The target is a Microbacteriaceae protein containing a type IV restriction endonuclease Mrr domain, and the sequence here may cover just one domain. The site is an acidic helical face and the loops beside it. The binder is a 114-residue nanobody (VHH), numbered sequentially rather than by an antibody scheme.

Target: MNADTIVHTLDTAQLTYVTEDDLQAEILTALAEAGVEARREVRLSDDRSRIDLMAGRVGIEVKTDGGWADVIRQLTRYANCAEIDELVLVTTRTRHHHLPAVLGGKPVHLVSLIGGAL

Starting binder: DVQLQESGGGLVQAGGSLRLSCAASGSDSKFILMGWWRQAPGKEREFVARINSGGRKLLADSVKGRFTISIDSAENTLALQMNRLKPEDTAVYYCFAASLTIYWGQGTQVTVSS

Computed backbone of the complex, before any changes:
């Protein structure tokens, strides 16, 4: 399991949501349709972080709001956890589109839902 | 641990109706989203319908206008009302529910004869 499969699945999914919880449940369902098992609200090994979803060793964070700097700090904290090999940010905001491709030595991928009601 | 049990499948003539039900037992986990998938012989599993905890519904294009999804809060059951059934609706129908992960039912056979 790697992040490329997850990114492709979510880029082609028709996700619908009203809340962030709805979006996370829609993501969980889309991944399952592609044969990818995931879990929500996973506590990480640093004893203080909780990532929105984990699929194997790929961490998935969902943002429907929030500033770029806060997102970077959060993702960097997650990247420093040993169980994370790659990160995926799923965002509804254009301001998150200029993510660094690597944080904490680990790949970071972007899924943008801004035009994705299709 | 969560268990989902489907009921209401069976044999029906084209143009007829069936109502499927799905009851959840086990864990007291709150489900955010529940729904139905189906799998016909020799085909991949396909999405049919889902409903979230706020009542927002999504149905596959192939069943829009014919199927209705609902939750009966008094009976705490998920239902799928299937009207104007066609032979191509023949499949095993699976209930699913999402909370921290996805749970699946055992499936119930729906057969629509011409």
């Amino acid at each position: 399991m790697n992040a490329d499969t997850i990114v492709h699945t979510l880029d082609t999914a028709q996700l619908t949501y009203v809340t962030e919880d709805d979006l996370q449940a829609e993501i969980l369902t889309a991944l399952a349709e592609a044969g990818v098992e995931a879990r929500r609200e996973v506590r990480l090994s640093d004893d203080r972080s909780r990532i929105d979803l984990m699929a194997g060793r790929v961490g998935i964070e969902v943002k429907t709001d929030g500033g770029w700097a806060d997102v970077i700090r959060q993702l960097t904290r997650y990247a420093n956890c040993a169980e994370i090999d790659e990160l995926v940010l799923v965002t509804t905001r254009t301001r998150h589109h200029h993510l660094p491709a690597v944080l904490g030595g680990k790949p970071v991928h972007l899924v943008s839902l801004i035009g994705g009601a299709l | 641990d969560v268990q989902l049990q489907e009921s209401g499948g069976g044999l029906v003539q084209a143009g007829g109706s069936l109502r499927l039900s799905c009851a959840a037992s086990g864990s007291d986990s709150k489900f955010i989203l529940m729904g139905w998938w189906r799998q016909a012989p020799g085909k991949e599993r396909e999405f049919v319908a889902r409903i979230n905890s706020g009542g927002r519904k999504l149905l596959a294009d192939s069943v829009k206008g014919r199927f209705t999804i609902s939750i009966d809060s008094a009976e705490n059951t998920l239902a799928l009302q299937m009207n104007r059934l066609k032979p191509e609706d023949t499949a095993v129908y699976y209930c699913f529910a999402a909370s921290l992960t996805i749970y699946w039912g055992q499936g119930t056979q729906v057969t629509v004869s011409s």

All structures and binding effects here come from computer modelling, not measurement.

Initially, the binder's CDR1 lies against target D21, A25 and E26, and CDR2 meets V18, D22 and E26. CDR3 reaches from L28, T29 and A32 to the stretch from A38 to E41. Each step changes the parent, meaning the best design so far.

## Step 1: I32F/L100F/I102F

Relative to the parent, I32F/L100F/I102F is predicted to strongly disfavor complex formation. In the parent, these aliphatic side chains rest against target D21 and A25 (I32), R40 and E41 (L100), and L28, T29 and A32 (I102). The variant cannot be placed reliably. The rings may be too bulky, but none can be blamed individually. The parent stays.

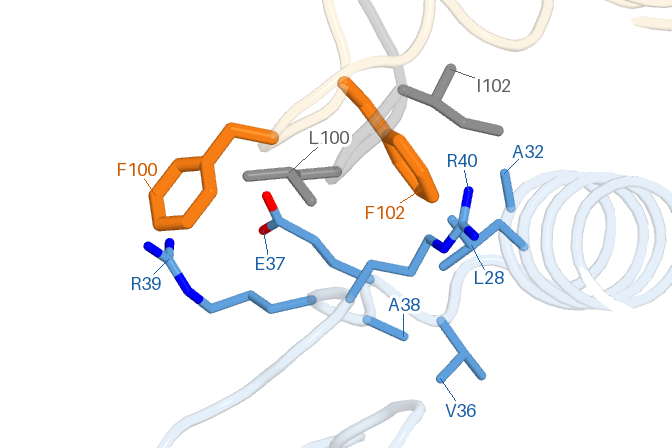
I102F and L100F near target L28, A32 and R40, with old side chains gray, new ones orange and target residues blue. The close-ups each come from a single predicted structure, whose polar contacts are dashed; the discussion ignores those that don't recur across predictions.

## Step 2: I32K/F96G/I102N

For I32K/F96G/I102N, the predicted effect on binding is about nil. In CDR1, K32 forms a salt bridge with target D21 and still touches A25. In CDR3, both G96 and N102 give up contact with T29, though N102 keeps L28 and A32. Gains and losses may cancel. The changes are not kept.

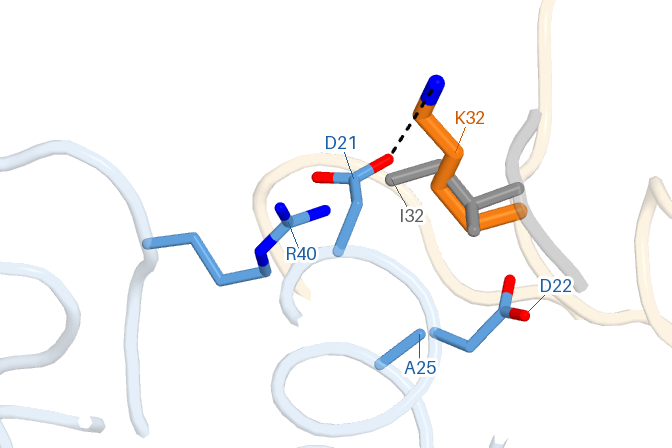
I32K beside target D21, D22 and A25.

## Step 3: T101I

Modelled engagement of the target by the T101I variant is essentially unchanged. This CDR3 position swaps a hydrogen bond to the target's A38 backbone for packing against R39, apparently an even trade. The parent keeps threonine.

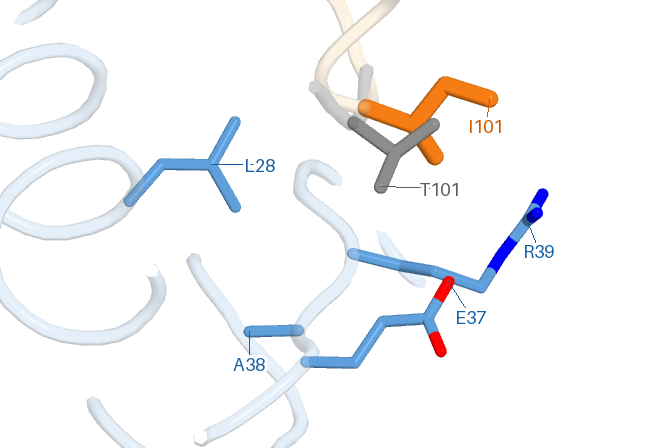
T101I beside target A38 and R39.

## Step 4: T101N

Engineered into the parent, T101N greatly loosens predicted binding. Asparagine could in principle replace threonine's hydrogen bond to target A38, yet no dependable complex emerges. Threonine and isoleucine are both beta-branched, so shape may matter more here than polarity. The change is dropped.

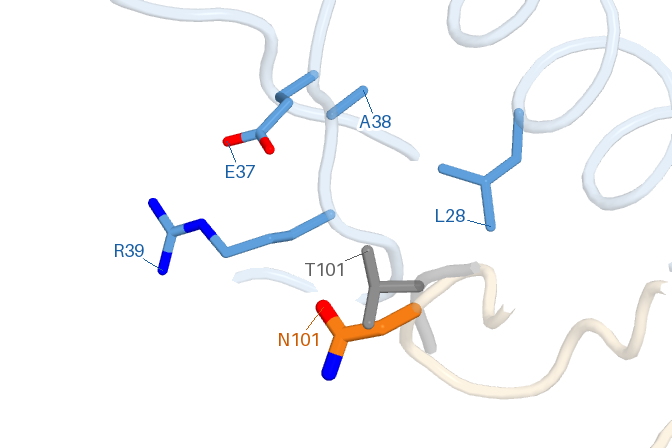
T101N near target L28, A38 and R39.

## Step 5: I32L

Compared with the parent, I32L is predicted to favor complex formation. Leucine touches target D21 and A25 just as isoleucine does, while binder R56 loses contact with V18. The contacts do not explain the gain, though leucine's branching may fit the helix surface better. This variant becomes the parent.

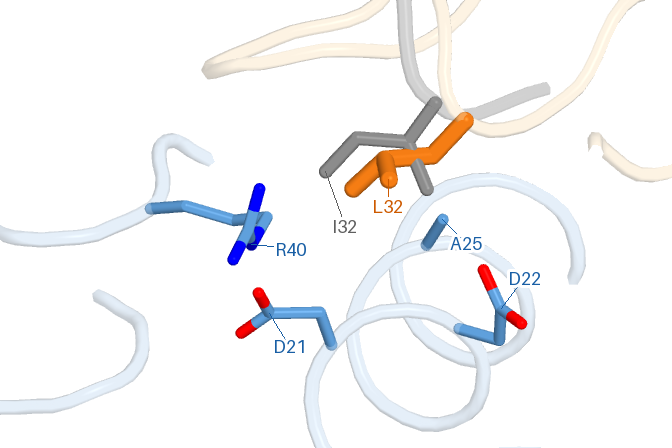
I32L beside target D21 and A25.

## Step 6: F96N

The computed effect of F96N on binding is unfavorable. The CDR3 ring covers target T29, whereas asparagine makes no lasting contact. Framework W37 and F47 also lose target A32 and E33, suggesting that the ring supports nearby packing. Glycine was tolerated here in step 2, but alongside changes that may have compensated. F96 stays.

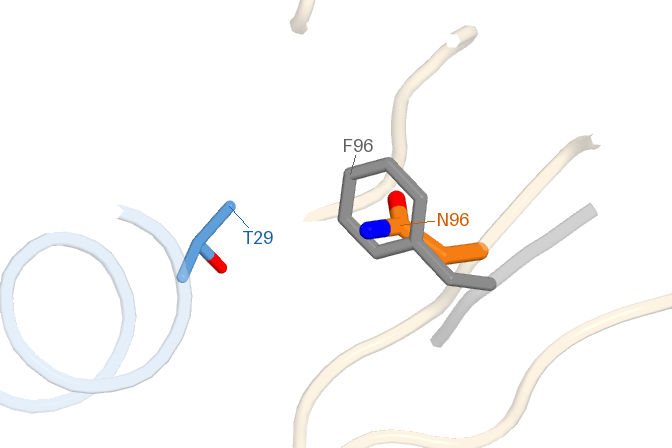
F96N near target T29.

## Step 7: L33H

Predicted engagement of the target wanes with L33H. In CDR1, histidine keeps leucine's contacts with target A25 and E26 and adds a hydrogen bond to D22, but binder R50 loses its bond to the Q14 backbone. A polar ring may suit this spot less well than leucine despite the new bond. L33 stays.

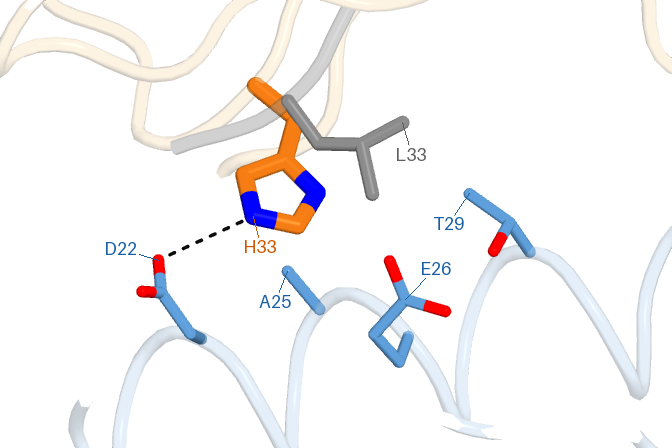
L33H among target D22, A25 and E26.

## Step 8: L100T

Introduced into the parent, L100T loosens modelled binding. The backbone-to-backbone hydrogen bond between CDR3 and target R40 survives, but side-chain packing against R40 and E41 disappears. Threonine is probably too short to cover their aliphatic portions. The change is dropped.

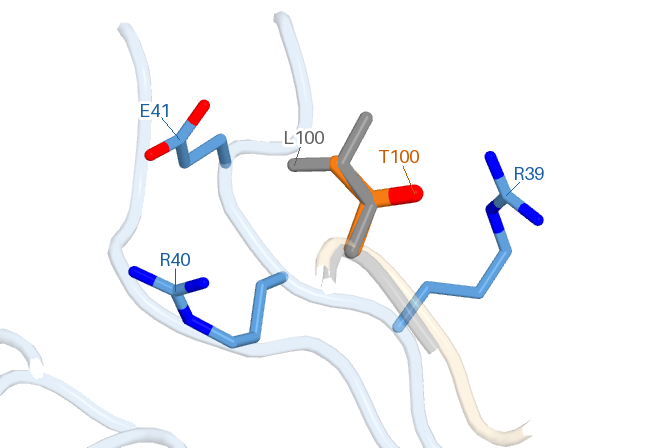
L100T beside target R40 and E41.

## Step 9: L100W

Relative to the parent, L100W is expected to disfavor complex formation. Tryptophan also retains the backbone bond to target R40 and loses leucine's packing against R40 and E41. A larger hydrophobe is no substitute, which suggests that fit matters. L100 stays.

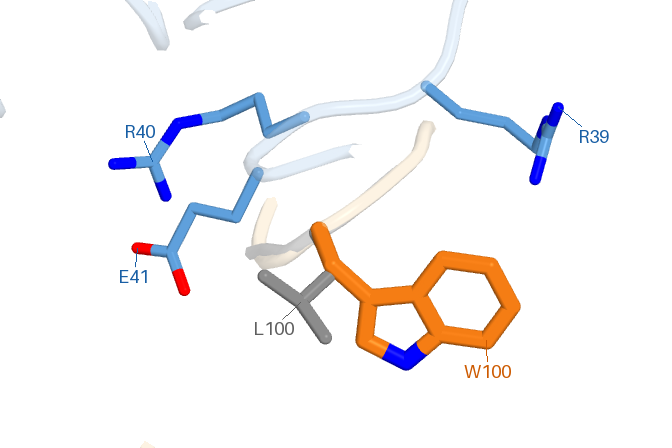
L100W beside target R40 and E41.

## Step 10: S99Y

For S99Y, the predicted effect on binding is favorable. Serine and tyrosine make the same backbone hydrogen bond to target R40, and the ring adds no steady contact. It might stabilize the CDR3 conformation, but the contacts leave the gain unexplained. Y99 joins the parent.

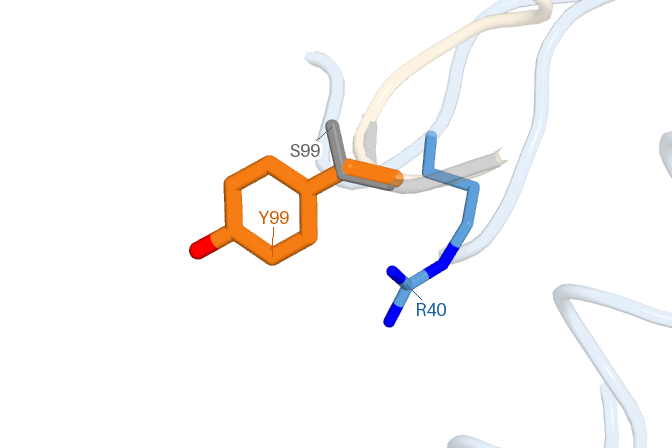
S99Y beside target R40.

## Step 11: L100N

Engagement of the target by the L100N variant weakens in the model. Again the backbone bond to target R40 holds while packing against R40 and E41 goes, and binder L32 shifts its contact from D21 to R40. Small, polar and bulky replacements all seem unable to reproduce leucine's fit. The parent is unchanged.

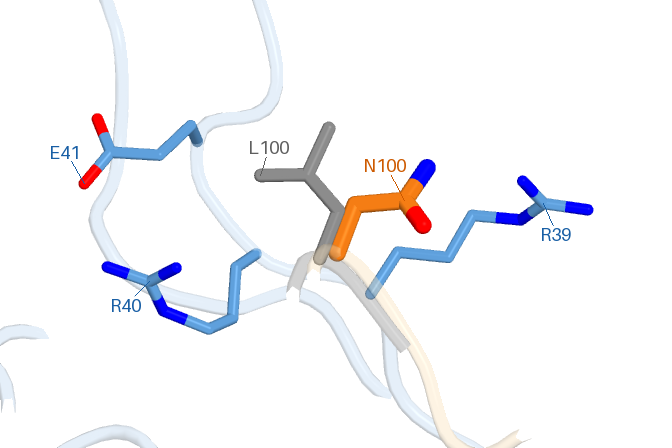
L100N beside target R40 and E41.

## Step 12: S29I/R56V/T101I

Built into the parent, S29I/R56V/T101I tightens predicted binding. CDR1 position 29 stays clear of the target, and V56 in CDR2 touches target T16 as arginine does. I101 again trades the A38 hydrogen bond for packing against R39, and binder S53 gains a hydrogen bond to D22. T101I alone was neutral in an earlier parent, and no single change can be credited. All three carry forward.

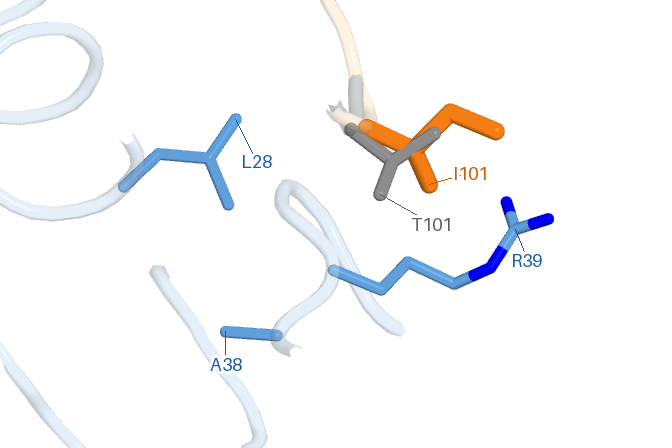
T101I beside target L28, A38 and R39.

## Step 13: Y99F

Against the parent, Y99F is predicted to leave complex formation about the same. The backbone bond to target R40 persists, so the tyrosine hydroxyl appears dispensable. The parent keeps Y99.

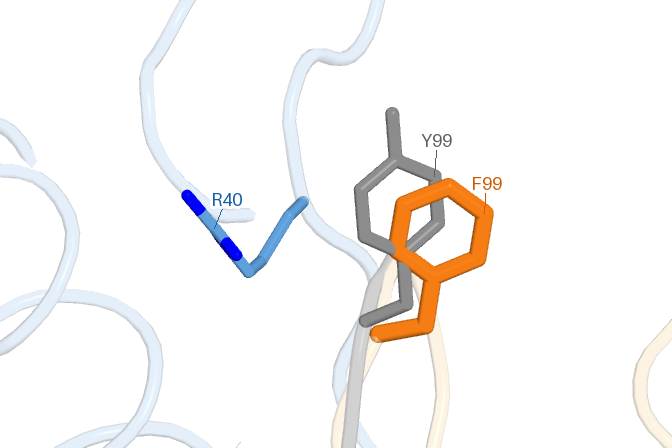
Y99F beside target R40.

## Step 14: L32F/F96E/Y99M

The computed effect of L32F/F96E/Y99M is highly unfavorable. The parent's residues contact target D21 and A25, T29, and R40 respectively, but the variant has no trustworthy placement. F32 recurs from step 1, and E96 would bring negative charge toward an acidic helix. Either could contribute, as could M99, since none is isolated. The changes are dropped.

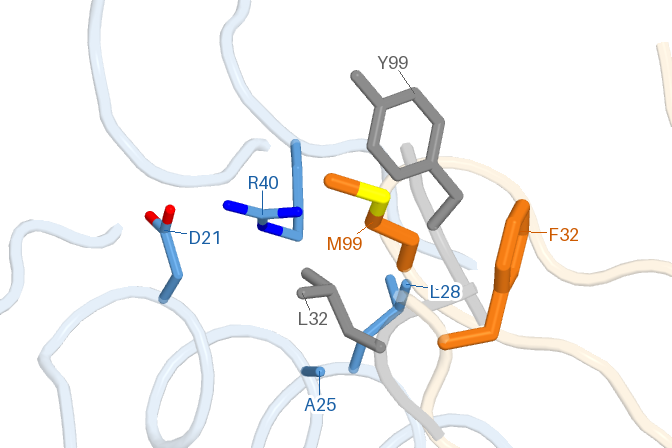
Y99M and L32F near target D21, A25 and R40, with the variant overlaid on the parent's pose.

## Step 15: D28N

Predicted engagement of the target holds roughly level with D28N. Neither side chain at this CDR1 position makes steady contact, which may be why the charge matters little. Elsewhere, binder R50 gains packing against target E26, while S53 loses its bond to D22 and V56 leaves T16. D28 stays.

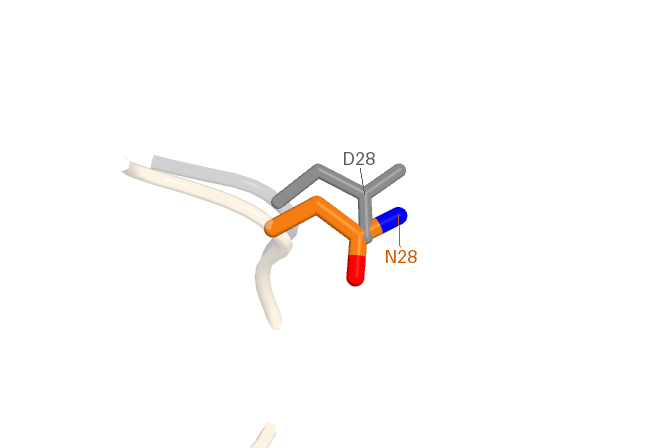
D28N, with no target residue close enough to draw.

## Step 16: I101E

Engineered into the parent, I101E loosens predicted binding. Isoleucine lies against target R39, whereas glutamate only grazes L28, A38 and R39 and forms no salt bridge. This agrees with an inferred preference for beta-branched side chains here. I101 stays.

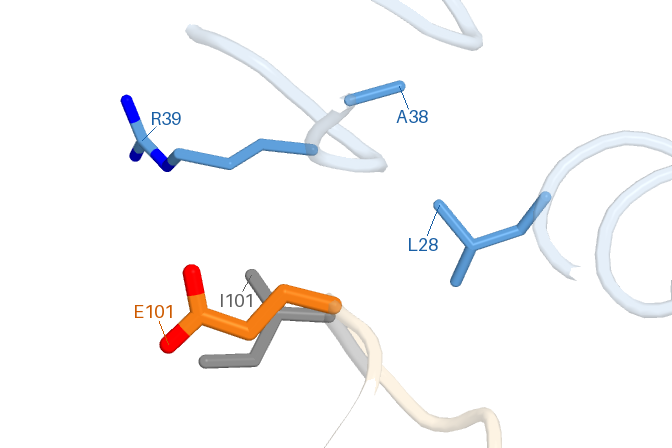
I101E near target L28, A38 and R39.

## Step 17: A98N

Relative to the parent, A98N is predicted to disfavor complex formation. The CDR3 alanine only brushes target A25, L28 and T29. Asparagine presses against A25 and L28 and hydrogen-bonds to T29 and the A25 backbone. Binder R50 gains packing against E26, and the S53 and V56 contacts lapse, but those shifts also occur in neutral step 15. Crowding or the cost of burying an amide may outweigh the new bonds. A98 stays.

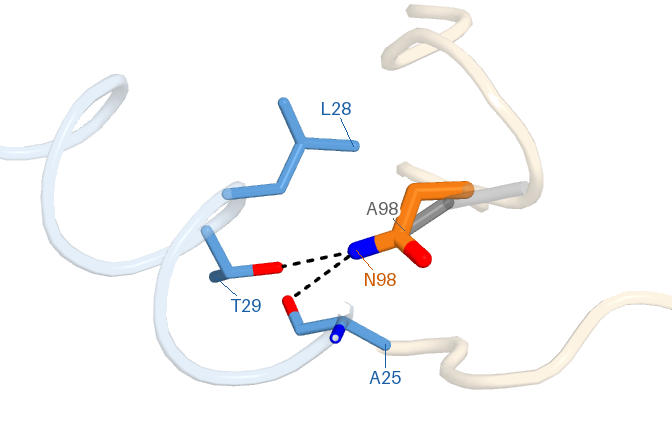
A98N against target A25, L28 and T29.

## Step 18: G54S

For G54S, the modelled effect on binding is favorable. The CDR2 glycine has no steady target contact, while serine touches V18 and hydrogen-bonds to D22. A small hydroxyl side chain plausibly fills unused space and pairs with the carboxylate. The change is kept.

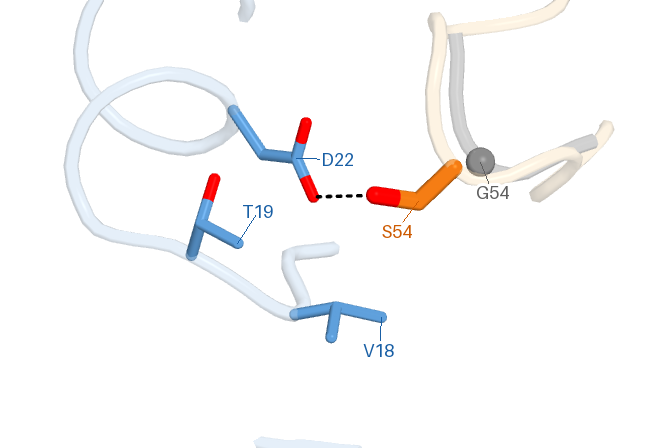
G54S beside target V18 and D22.

## The resulting design

The best design overall carries S29I/I32L/G54S/R56V/S99Y/T101I. It is predicted to bind far better than the start, with a confidently modelled interface.

Final binder: DVQLQESGGGLVQAGGSLRLSCAASGSDIKFLLMGWWRQAPGKEREFVARINSSGVKLLADSVKGRFTISIDSAENTLALQMNRLKPEDTAVYYCFAAYLIIYWGQGTQVTVSS

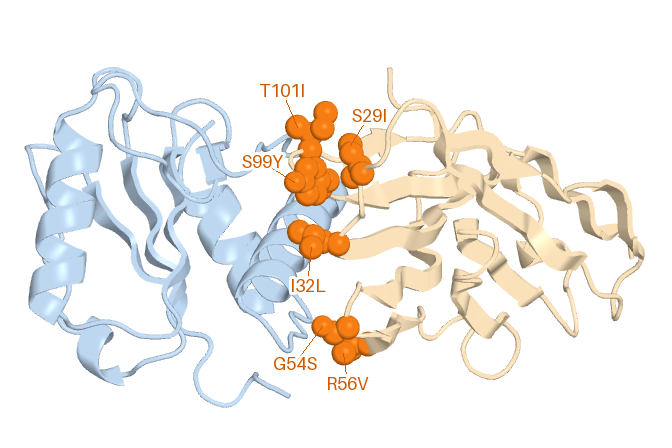
The final complex, target pale blue and binder pale orange, with side chains that differ from the start as orange spheres.

## What the target wants

Along the target's helix, the predictions favor nonpolar packing bordered by polar contacts. Binder L32 and L33 cover A25 and its neighbors, F96 covers T29, I102 meets L28, and framework W37 and F47 lie against the A32 and E33 end. Position 98 does better as alanine than asparagine. CDR2 serves the acidic residues: R50 forms salt bridges with E26 and E33, N52 hydrogen-bonds to E26, and a small serine at 54 reaches D22.

At the target's A38 to E41 stretch, the predictions favor backbone hydrogen bonds from binder positions 99 and 100 to R40. The preferred side chains are an aromatic at 99, leucine at 100, and isoleucine or threonine at 101.

The predictions argue against threonine, asparagine or tryptophan at 100, asparagine or glutamate at 101, and asparagine in place of F96. Phenylalanine at 32 is suspect, though tried only in combinations. Polar side chains at 33 and 98 lower predicted binding even while adding hydrogen bonds, so an extra bond is not in itself a reason to keep a change.